Interviewer: A tryptophan on one of the target's strands stands out at this site, near a tyrosine, a second tryptophan and some glutamates. The target is a cyclophilin TM1367-like domain-containing protein: MKIRITAGTVSVEAELASTPCAGAVAGVLPVTTSPNEWGDEFYFEVPVHMPLDNTATREVKAGDIGYWPPGNAVAIFFGPTPLSTGQDPVPASEVNIIGRITSDPGSLRNARGAGSIRLEPET

The starting design is a 92-residue minibinder: SLKERFQAAMTAVIRYKLENDGNFDGLSEEELEDEDAGDEDLDFENEEEFLAEMGKHQSLLAKLYRAPVKDLSPSARQKIFRYAKKQFRRAQ

Structure prediction before any mutation:
């Protein structure tokens, strides 16, 4: 499923996977909320309640979109987090991989400090 | 801000967990000793008070804190609480 992510004035294109967790997140779109920041990661709560599945990992890359069950949260990785030792993000715990940014994830660094983030189906 | 202080404290706890394979028993009294304990603007008598205040400012991080401690011994939970409280104070 193709989606658009808009943080402040910055917009990126992404695609959600076909897993049950990704489908549950797709089913609550559009979402507009205030993002939390943790280095080059936006995260925010969604009305989705899913356990870790077979995509669960701590090995993520810039551009990955995850779902974090303890917080019922979507996490969008666009660069290093405070736990990173290099350029790759390091999440606090395992996330289900639910999608990926298909445009330039690094453009989201220009959106840090944004008061809002919106996820919506693309057309 | 309190939101940023709780985030800093939780980042330190998570970092320690990852560097030590989840084993908090290795925290020494030197690491837990808080030389500036009398200078804090907020004080927490127990873990429940700390989590309640964290939940007001960083509700998602409060959930992350609870998940690892539910399966730990009382001694290990007390060590985690002391470490987190120290990091929260140092972030003020």
């Amino acid at each position: 499923m193709k989606i658009r992510i808009t943080a402040g004035t910055v917009s990126v294109e992404a695609e959600l996977a076909s897993t049950p967790c990704a489908g549950a997140v797709a089913g609550v779109l559009p979402v507009t909320t205030s993002p939390n920041e943790w280095g080059d990661e936006f995260y925010f709560e969604v009305p989705v309640h899913m356990p870790l599945d077979n995509t669960a990992t701590r090995e993520v890359k810039a551009g990955d979109i995850g779902y974090w069950p303890p917080g019922n949260a979507v996490a969008i990785f666009f660069g290093p987090t405070p736990l990173s030792t290099g350029q790759d993000p390091v999440p606090a715990s395992e996330v289900n991989i639910i999608g990926r940014i298909t445009s330039d994830p690094g453009s989201l660094r220009n959106a840090r400090g944004a008061g809002s983030i919106r996820l919506e189906p693309e057309t | 801000s309190l939101k940023e202080r709780f985030q800093a404290a939780m980042t330190a706890v998570i970092r320690y967990k990852l560097e030590n394979d989840g084993n908090f028993d290795g925290l020494s009294e030197e690491e837990l000793e808080d030389e500036d304990a009398g200078d804090e603007d907020l004080d927490f008598e127990n873990e429940e008070e700390f989590l309640a205040e964290m939940g007001k400012h960083q509700s998602l991080l409060a959930k992350l804190y609870r998940a690892p401690v539910k399966d730990l011994s009382p001694s290990a939970r007390q060590k985690i609480f002391r470490y987190a409280k120290k990091q929260f104070r140092r972030a003020q």

How do they meet?

Designer: The binder's helix 1 lies against the target's Trp38, Leu83 and Ala92, and helix 3 against Tyr43, Glu45 and Trp68. All structures and binding effects here come from computer prediction, not laboratory measurement.

Interviewer: Substitutions are in the binder, the residues they touch are the target's, and the template is the best design so far. Take glutamine 7 to glutamate, leucine 60 to asparagine and leucine 61 to isoleucine. Gln7 meets Trp38 and Glu37's backbone, Leu60 rests on Tyr43, Glu45 and Gly71, and Leu61 grazes Tyr43.

Designer: The variant is a poorer predicted binder, with no reliable placement. Added charge near Glu37 or lost hydrophobic packing could be responsible.

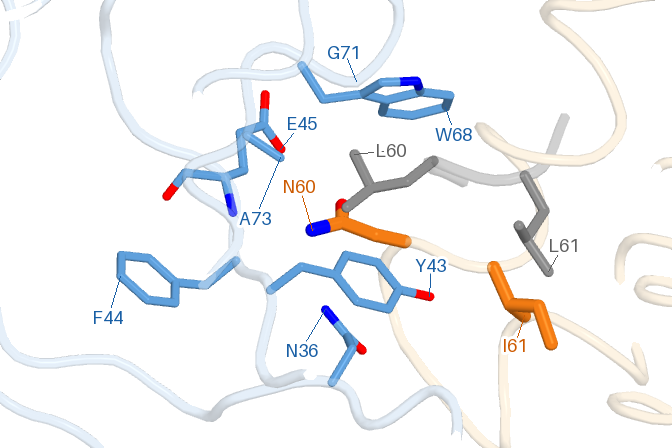
Leucine 60 to asparagine and leucine 61 to isoleucine near Tyr43 and Glu45, with old side chains gray, new ones orange and target residues blue. Throughout, dashed lines are the polar contacts of just the one model drawn; the discussion ignores those that don't recur across predictions.

Interviewer: What about leucine 64 to glutamate? Leu64 leans on Trp68.

Designer: That is predicted to be damaging, and the binding mode becomes uncertain. A carboxylate probably suits the aromatic surface poorly.

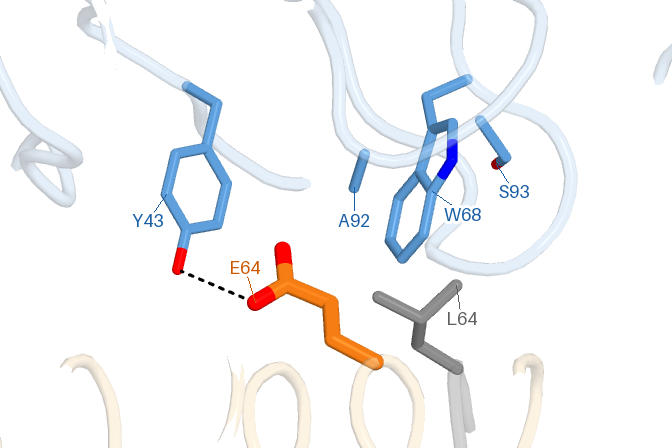
Leucine 64 to glutamate, near Trp68 and Ala92.

Interviewer: And arginine 15 to glutamate, leucine 61 to phenylalanine and leucine 64 to valine? Arg15 hydrogen-bonds to Pro82's backbone and touches Leu83; the leucines meet Tyr43 and Trp68.

Designer: The calculation disfavors them and finds no convincing arrangement. Glutamate cannot donate arginine's hydrogen bond, though any of the three might be responsible.

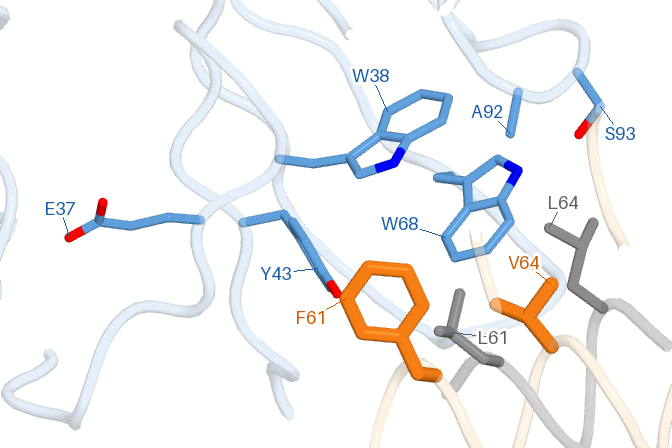
Leucine 64 to valine and leucine 61 to phenylalanine, near Tyr43 and Trp68.

Interviewer: Consider arginine 15 to lysine, glutamate 40 to aspartate and glutamine 58 to aspartate. Arg15 meets Pro82 and Leu83. In loops, Glu40 has no lasting partner and Gln58 brushes Tyr43.

Designer: This better predicted binder becomes the template. Asp58 hydrogen-bonds to Tyr43, while Lys15 keeps only Leu83. The binder's Met10 reaches Trp38, and its Lys63 trades a Glu45 salt bridge for Trp68 packing. The new bond may help, but it isn't isolated.

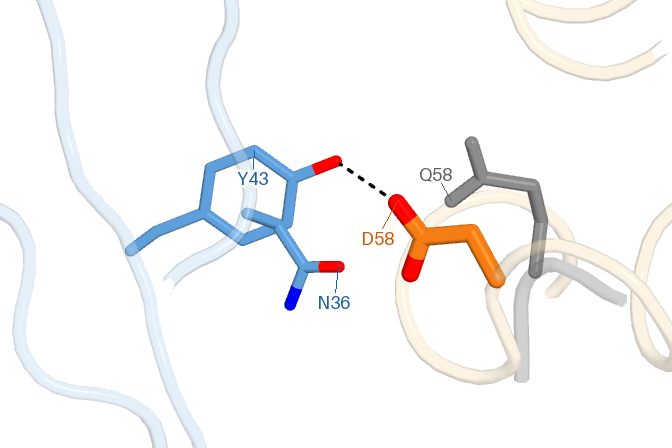
Glutamine 58 to aspartate, near Asn36 and Tyr43.

Interviewer: Alanine 67 to histidine? Ala67, on helix 3, makes no regular contact.

Designer: It is predicted to be advantageous and is kept. His67 settles against Trp68 and the binder's Leu64 reaches Tyr43, although Asp58 loses its bond. The ring probably covers surface that alanine cannot reach.

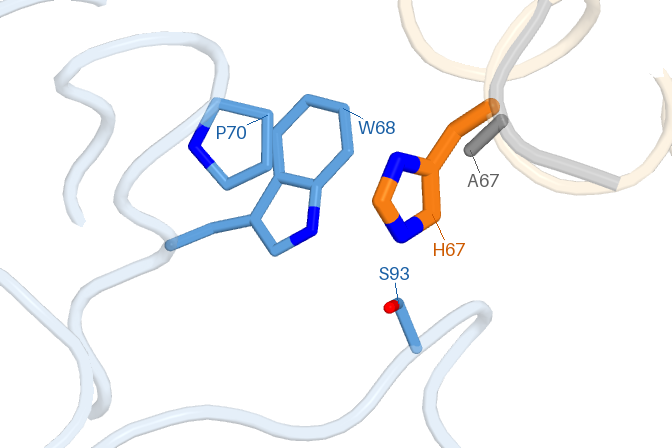
Alanine 67 to histidine, near Trp68 and Pro70.

Interviewer: Now lysine 15 to arginine, serine 59 to arginine and proline 68 to leucine. Lys15 touches Leu83; the others have no consistent partner.

Designer: The calculation favors the set, and all three carry forward. Arg15 regains Pro82's backbone, Arg59 forms a salt bridge with Glu45, and Leu68 stays uninvolved. The binder's Gln7 and Asp58 bond to Tyr43, while its Met10 and Leu64 lose some packing. The polar links may contribute, as may removing a proline from a helix.

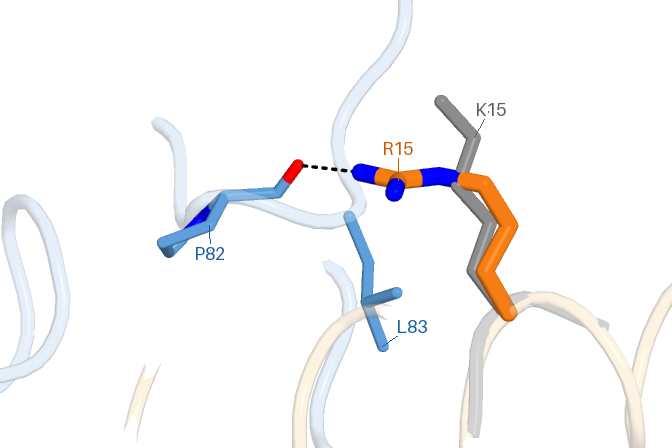
Lysine 15 to arginine, near Pro82 and Leu83.

Interviewer: How about glutamine 7 to histidine with isoleucine 14 to leucine? Gln7 bonds to Tyr43 and Glu37's backbone beside Trp38; Ile14 lies on Leu83 and Ala92.

Designer: They are predicted to be tolerated, with little change, so the template stays. His7 reproduces glutamine's contacts. Leu14 adds Trp38, perhaps offset by the binder's Arg15 leaving Leu83 and its Leu18 leaving Arg58.

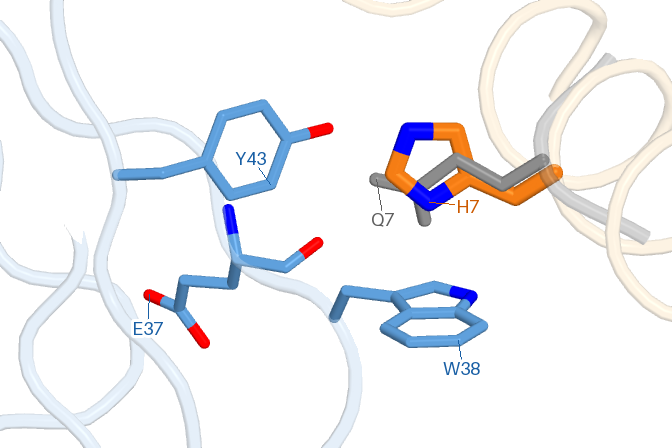
Glutamine 7 to histidine, near Glu37, Trp38 and Tyr43.

Interviewer: Isoleucine 14 to phenylalanine, aspartate 58 to glutamate and leucine 64 to isoleucine? The originals contact Leu83 and Ala92, Tyr43, and Trp68, respectively.

Designer: That variant is inferior by the score. Phe14 swaps Leu83 for both tryptophans and Ile64 adds Pro70 and Gly71, but Glu58 loses Tyr43. The binder's Lys3 and Gln7 lose bonds to Asn36 and Tyr43. Extra packing apparently fails to compensate.

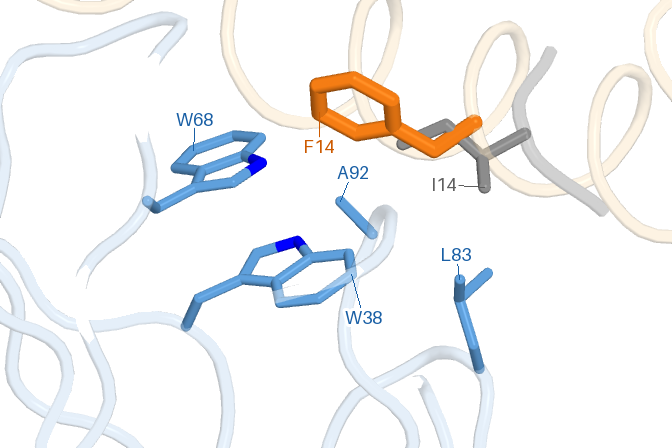
Isoleucine 14 to phenylalanine, near Trp38, Trp68, Leu83 and Ala92.

Interviewer: Take glutamine 7 to phenylalanine, arginine 15 to serine and aspartate 58 to glutamate. Gln7 bonds to Glu37 and Tyr43, Arg15 to Pro82, and Asp58 to Tyr43.

Designer: The result is a far poorer predicted binder. Phe7 retains only Trp38, Ser15 hardly reaches Leu83, and Glu58 skims Asn36 and Tyr43. Losing those hydrogen bonds together is the likely cause.

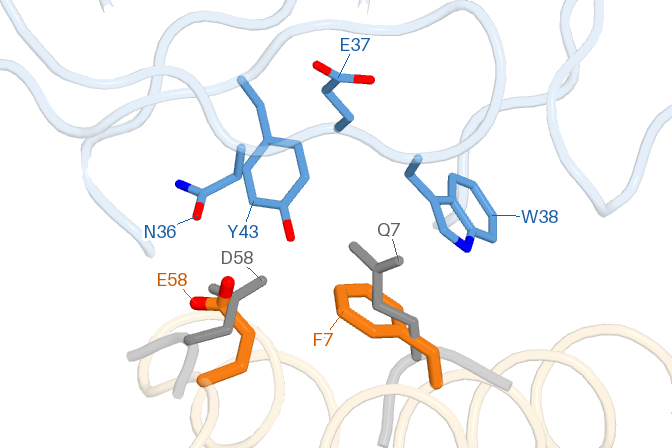
Glutamine 7 to phenylalanine and aspartate 58 to glutamate, near Glu37, Trp38 and Tyr43.

Interviewer: Leucine 60 to histidine? Leu60 nestles among Tyr43, Phe44, Glu45, Gly71 and Ala73.

Designer: The calculation disfavors it. His60 keeps Tyr43 and Gly71 and gains Trp68, but leaves the rest. A flat, polar ring seems to fit this hollow less well.

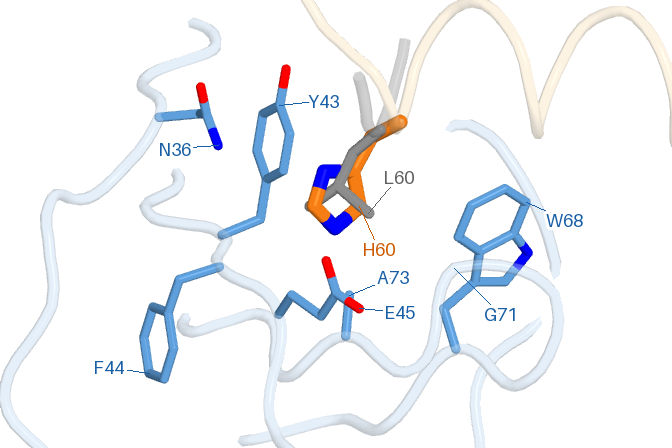
Leucine 60 to histidine, near Tyr43, Phe44, Gly71 and Ala73.

Interviewer: What of glutamine 7 to histidine, leucine 64 to lysine and histidine 67 to phenylalanine? Gln7 meets Glu37, Trp38 and Tyr43; Leu64 and His67 share Trp68, and His67 also touches Pro70.

Designer: Together they are predicted to be damaging. His7 keeps its bonds but loses Trp38, Phe67 keeps histidine's partners, and Lys64 adds Ala92. As with glutamate, charge at 64 is suspect, though not isolated here.

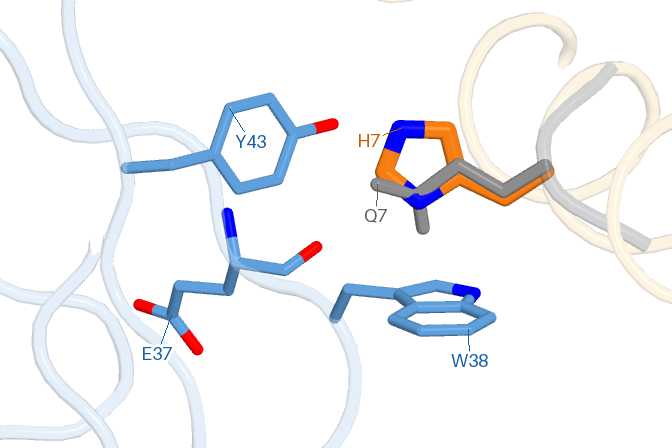
Glutamine 7 to histidine, beside Glu37, Trp38 and Tyr43.

Interviewer: Threonine 11 to serine, arginine 15 to threonine and leucine 61 to asparagine? Thr11 bonds to Trp38 and packs against it and Pro82. Arg15 holds Pro82 and Leu83, and Leu61 grazes Tyr43.

Designer: By the score, this is far inferior. Ser11 keeps the bond without the packing, Thr15 scarcely meets Leu83, and Asn61 drifts free. The shorter side chains probably loosen helix 1.

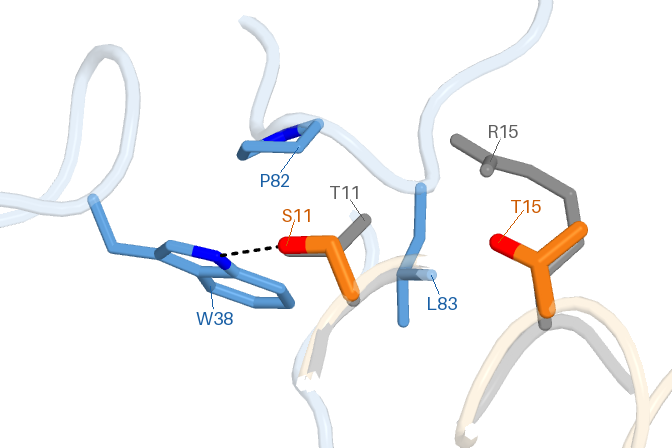
Threonine 11 to serine and arginine 15 to threonine, near Trp38, Pro82 and Leu83.

Interviewer: And isoleucine 14 to methionine, where Ile14 rests on Leu83 and Ala92?

Designer: Predicted binding is essentially unchanged, and the template stands. Met14 keeps both and adds Trp38, so more contact need not help.

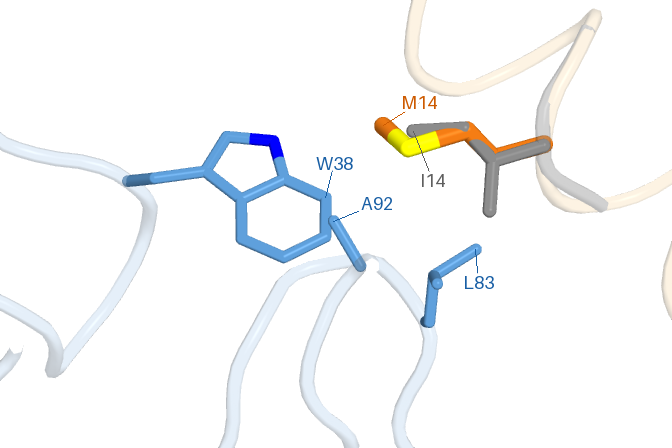
Isoleucine 14 to methionine, near Trp38, Leu83 and Ala92.

Interviewer: Isoleucine 14 to valine with leucine 72 to alanine? Ile14 has those same partners; Leu72, in a loop, has no steady ones.

Designer: The pair is superior by the score and joins the template. Val14 keeps Leu83 and Ala92, Ala72 remains uninvolved, and the binder's Lys63 gains Gly71. These contacts don't clearly explain the improvement.

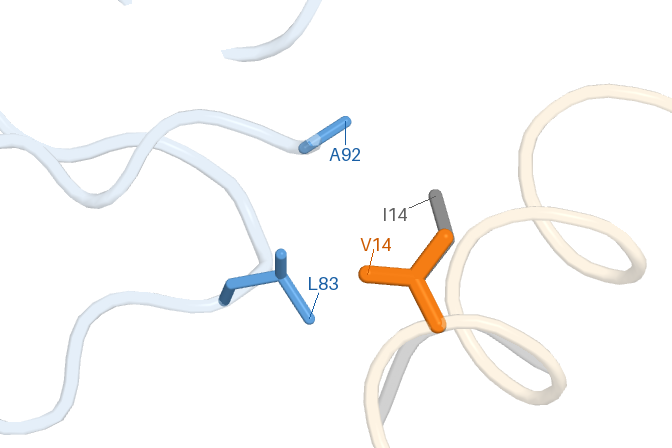
Isoleucine 14 to valine, near Leu83 and Ala92.

Interviewer: Consider glutamine 7 to tyrosine, arginine 15 to tyrosine and lysine 63 to threonine. Gln7 and Arg15 bond to the backbone at Glu37 and Pro82; Lys63 again pairs with Glu45, beside Trp68 and Gly71.

Designer: The calculation strongly disfavors this variant. Tyr7 holds only Tyr43, Tyr15 only Leu83, and Thr63 touches Trp68 and Pro70. The missing backbone bonds and salt bridge plausibly share the blame.

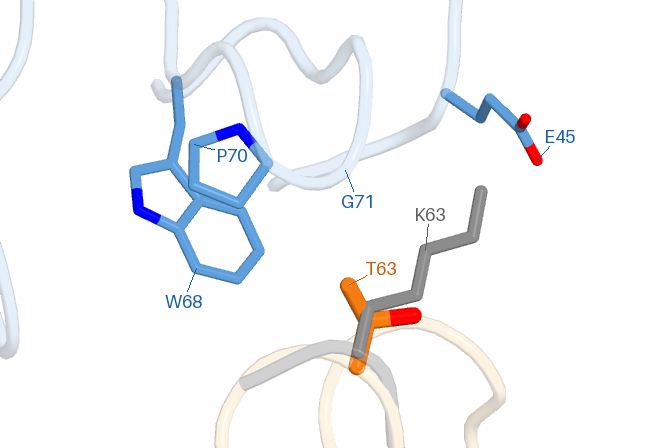
Lysine 63 to threonine, near Glu45, Trp68, Pro70 and Gly71.

Interviewer: Threonine 11 to phenylalanine? Thr11 bonds to Trp38 and packs against it, Pro82 and Leu83.

Designer: That is predicted to be severely damaging. Phe11 keeps the packing but cannot make the bond. The binder's Arg15 loses Pro82 and Leu83, and its Gln7 loses Tyr43, suggesting that the bulky ring displaces helix 1.

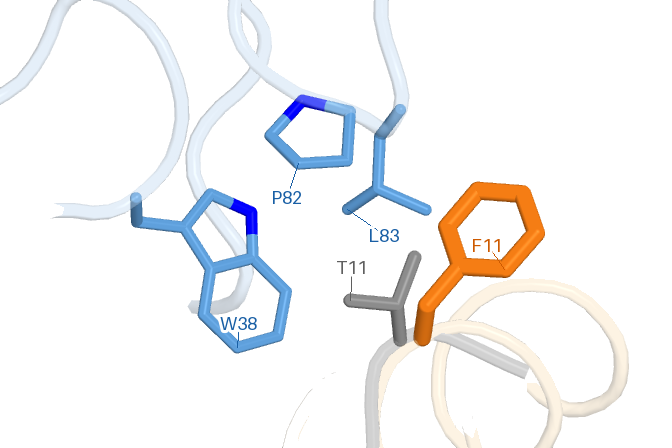
Threonine 11 to phenylalanine, near Trp38, Pro82 and Leu83.

Interviewer: Which design comes out best?

Designer: The template carrying Asp40, Asp58, Arg59, His67, Leu68, Val14 and Ala72, with Arg15 restored. It is a far better predicted binder than the start, with a confidently modelled interface: SLKERFQAAMTAVVRYKLENDGNFDGLSEEELEDEDAGDDDLDFENEEEFLAEMGKHDRLLAKLYRHLVKDASPSARQKIFRYAKKQFRRAQ

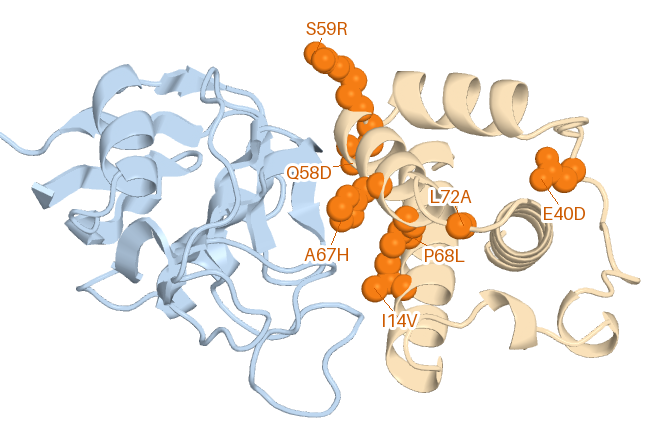
The final complex, with the target pale blue, the binder pale orange and side chains that differ from the start as orange spheres.

Interviewer: What does this target want from a binder?

Designer: On helix 1, the predictions favor a compact hydrogen-bonding threonine at 11 against Trp38, glutamine or perhaps histidine at 7 for Glu37 and Tyr43, and a long basic residue at 15 near Pro82. Position 14 accepts several aliphatic side chains over Leu83 and Ala92. Across the site, they favor aspartate at 58 for Tyr43, positive charges at 59 and 63 for Glu45, leucines at 60 and 64, and histidine at 67 near Trp68 and Pro70, though several of these preferences rest on combined substitutions. They disfavor a bulky ring at 11, polar replacements at 60, charge at 64, and trading hydrogen bonds for extra packing.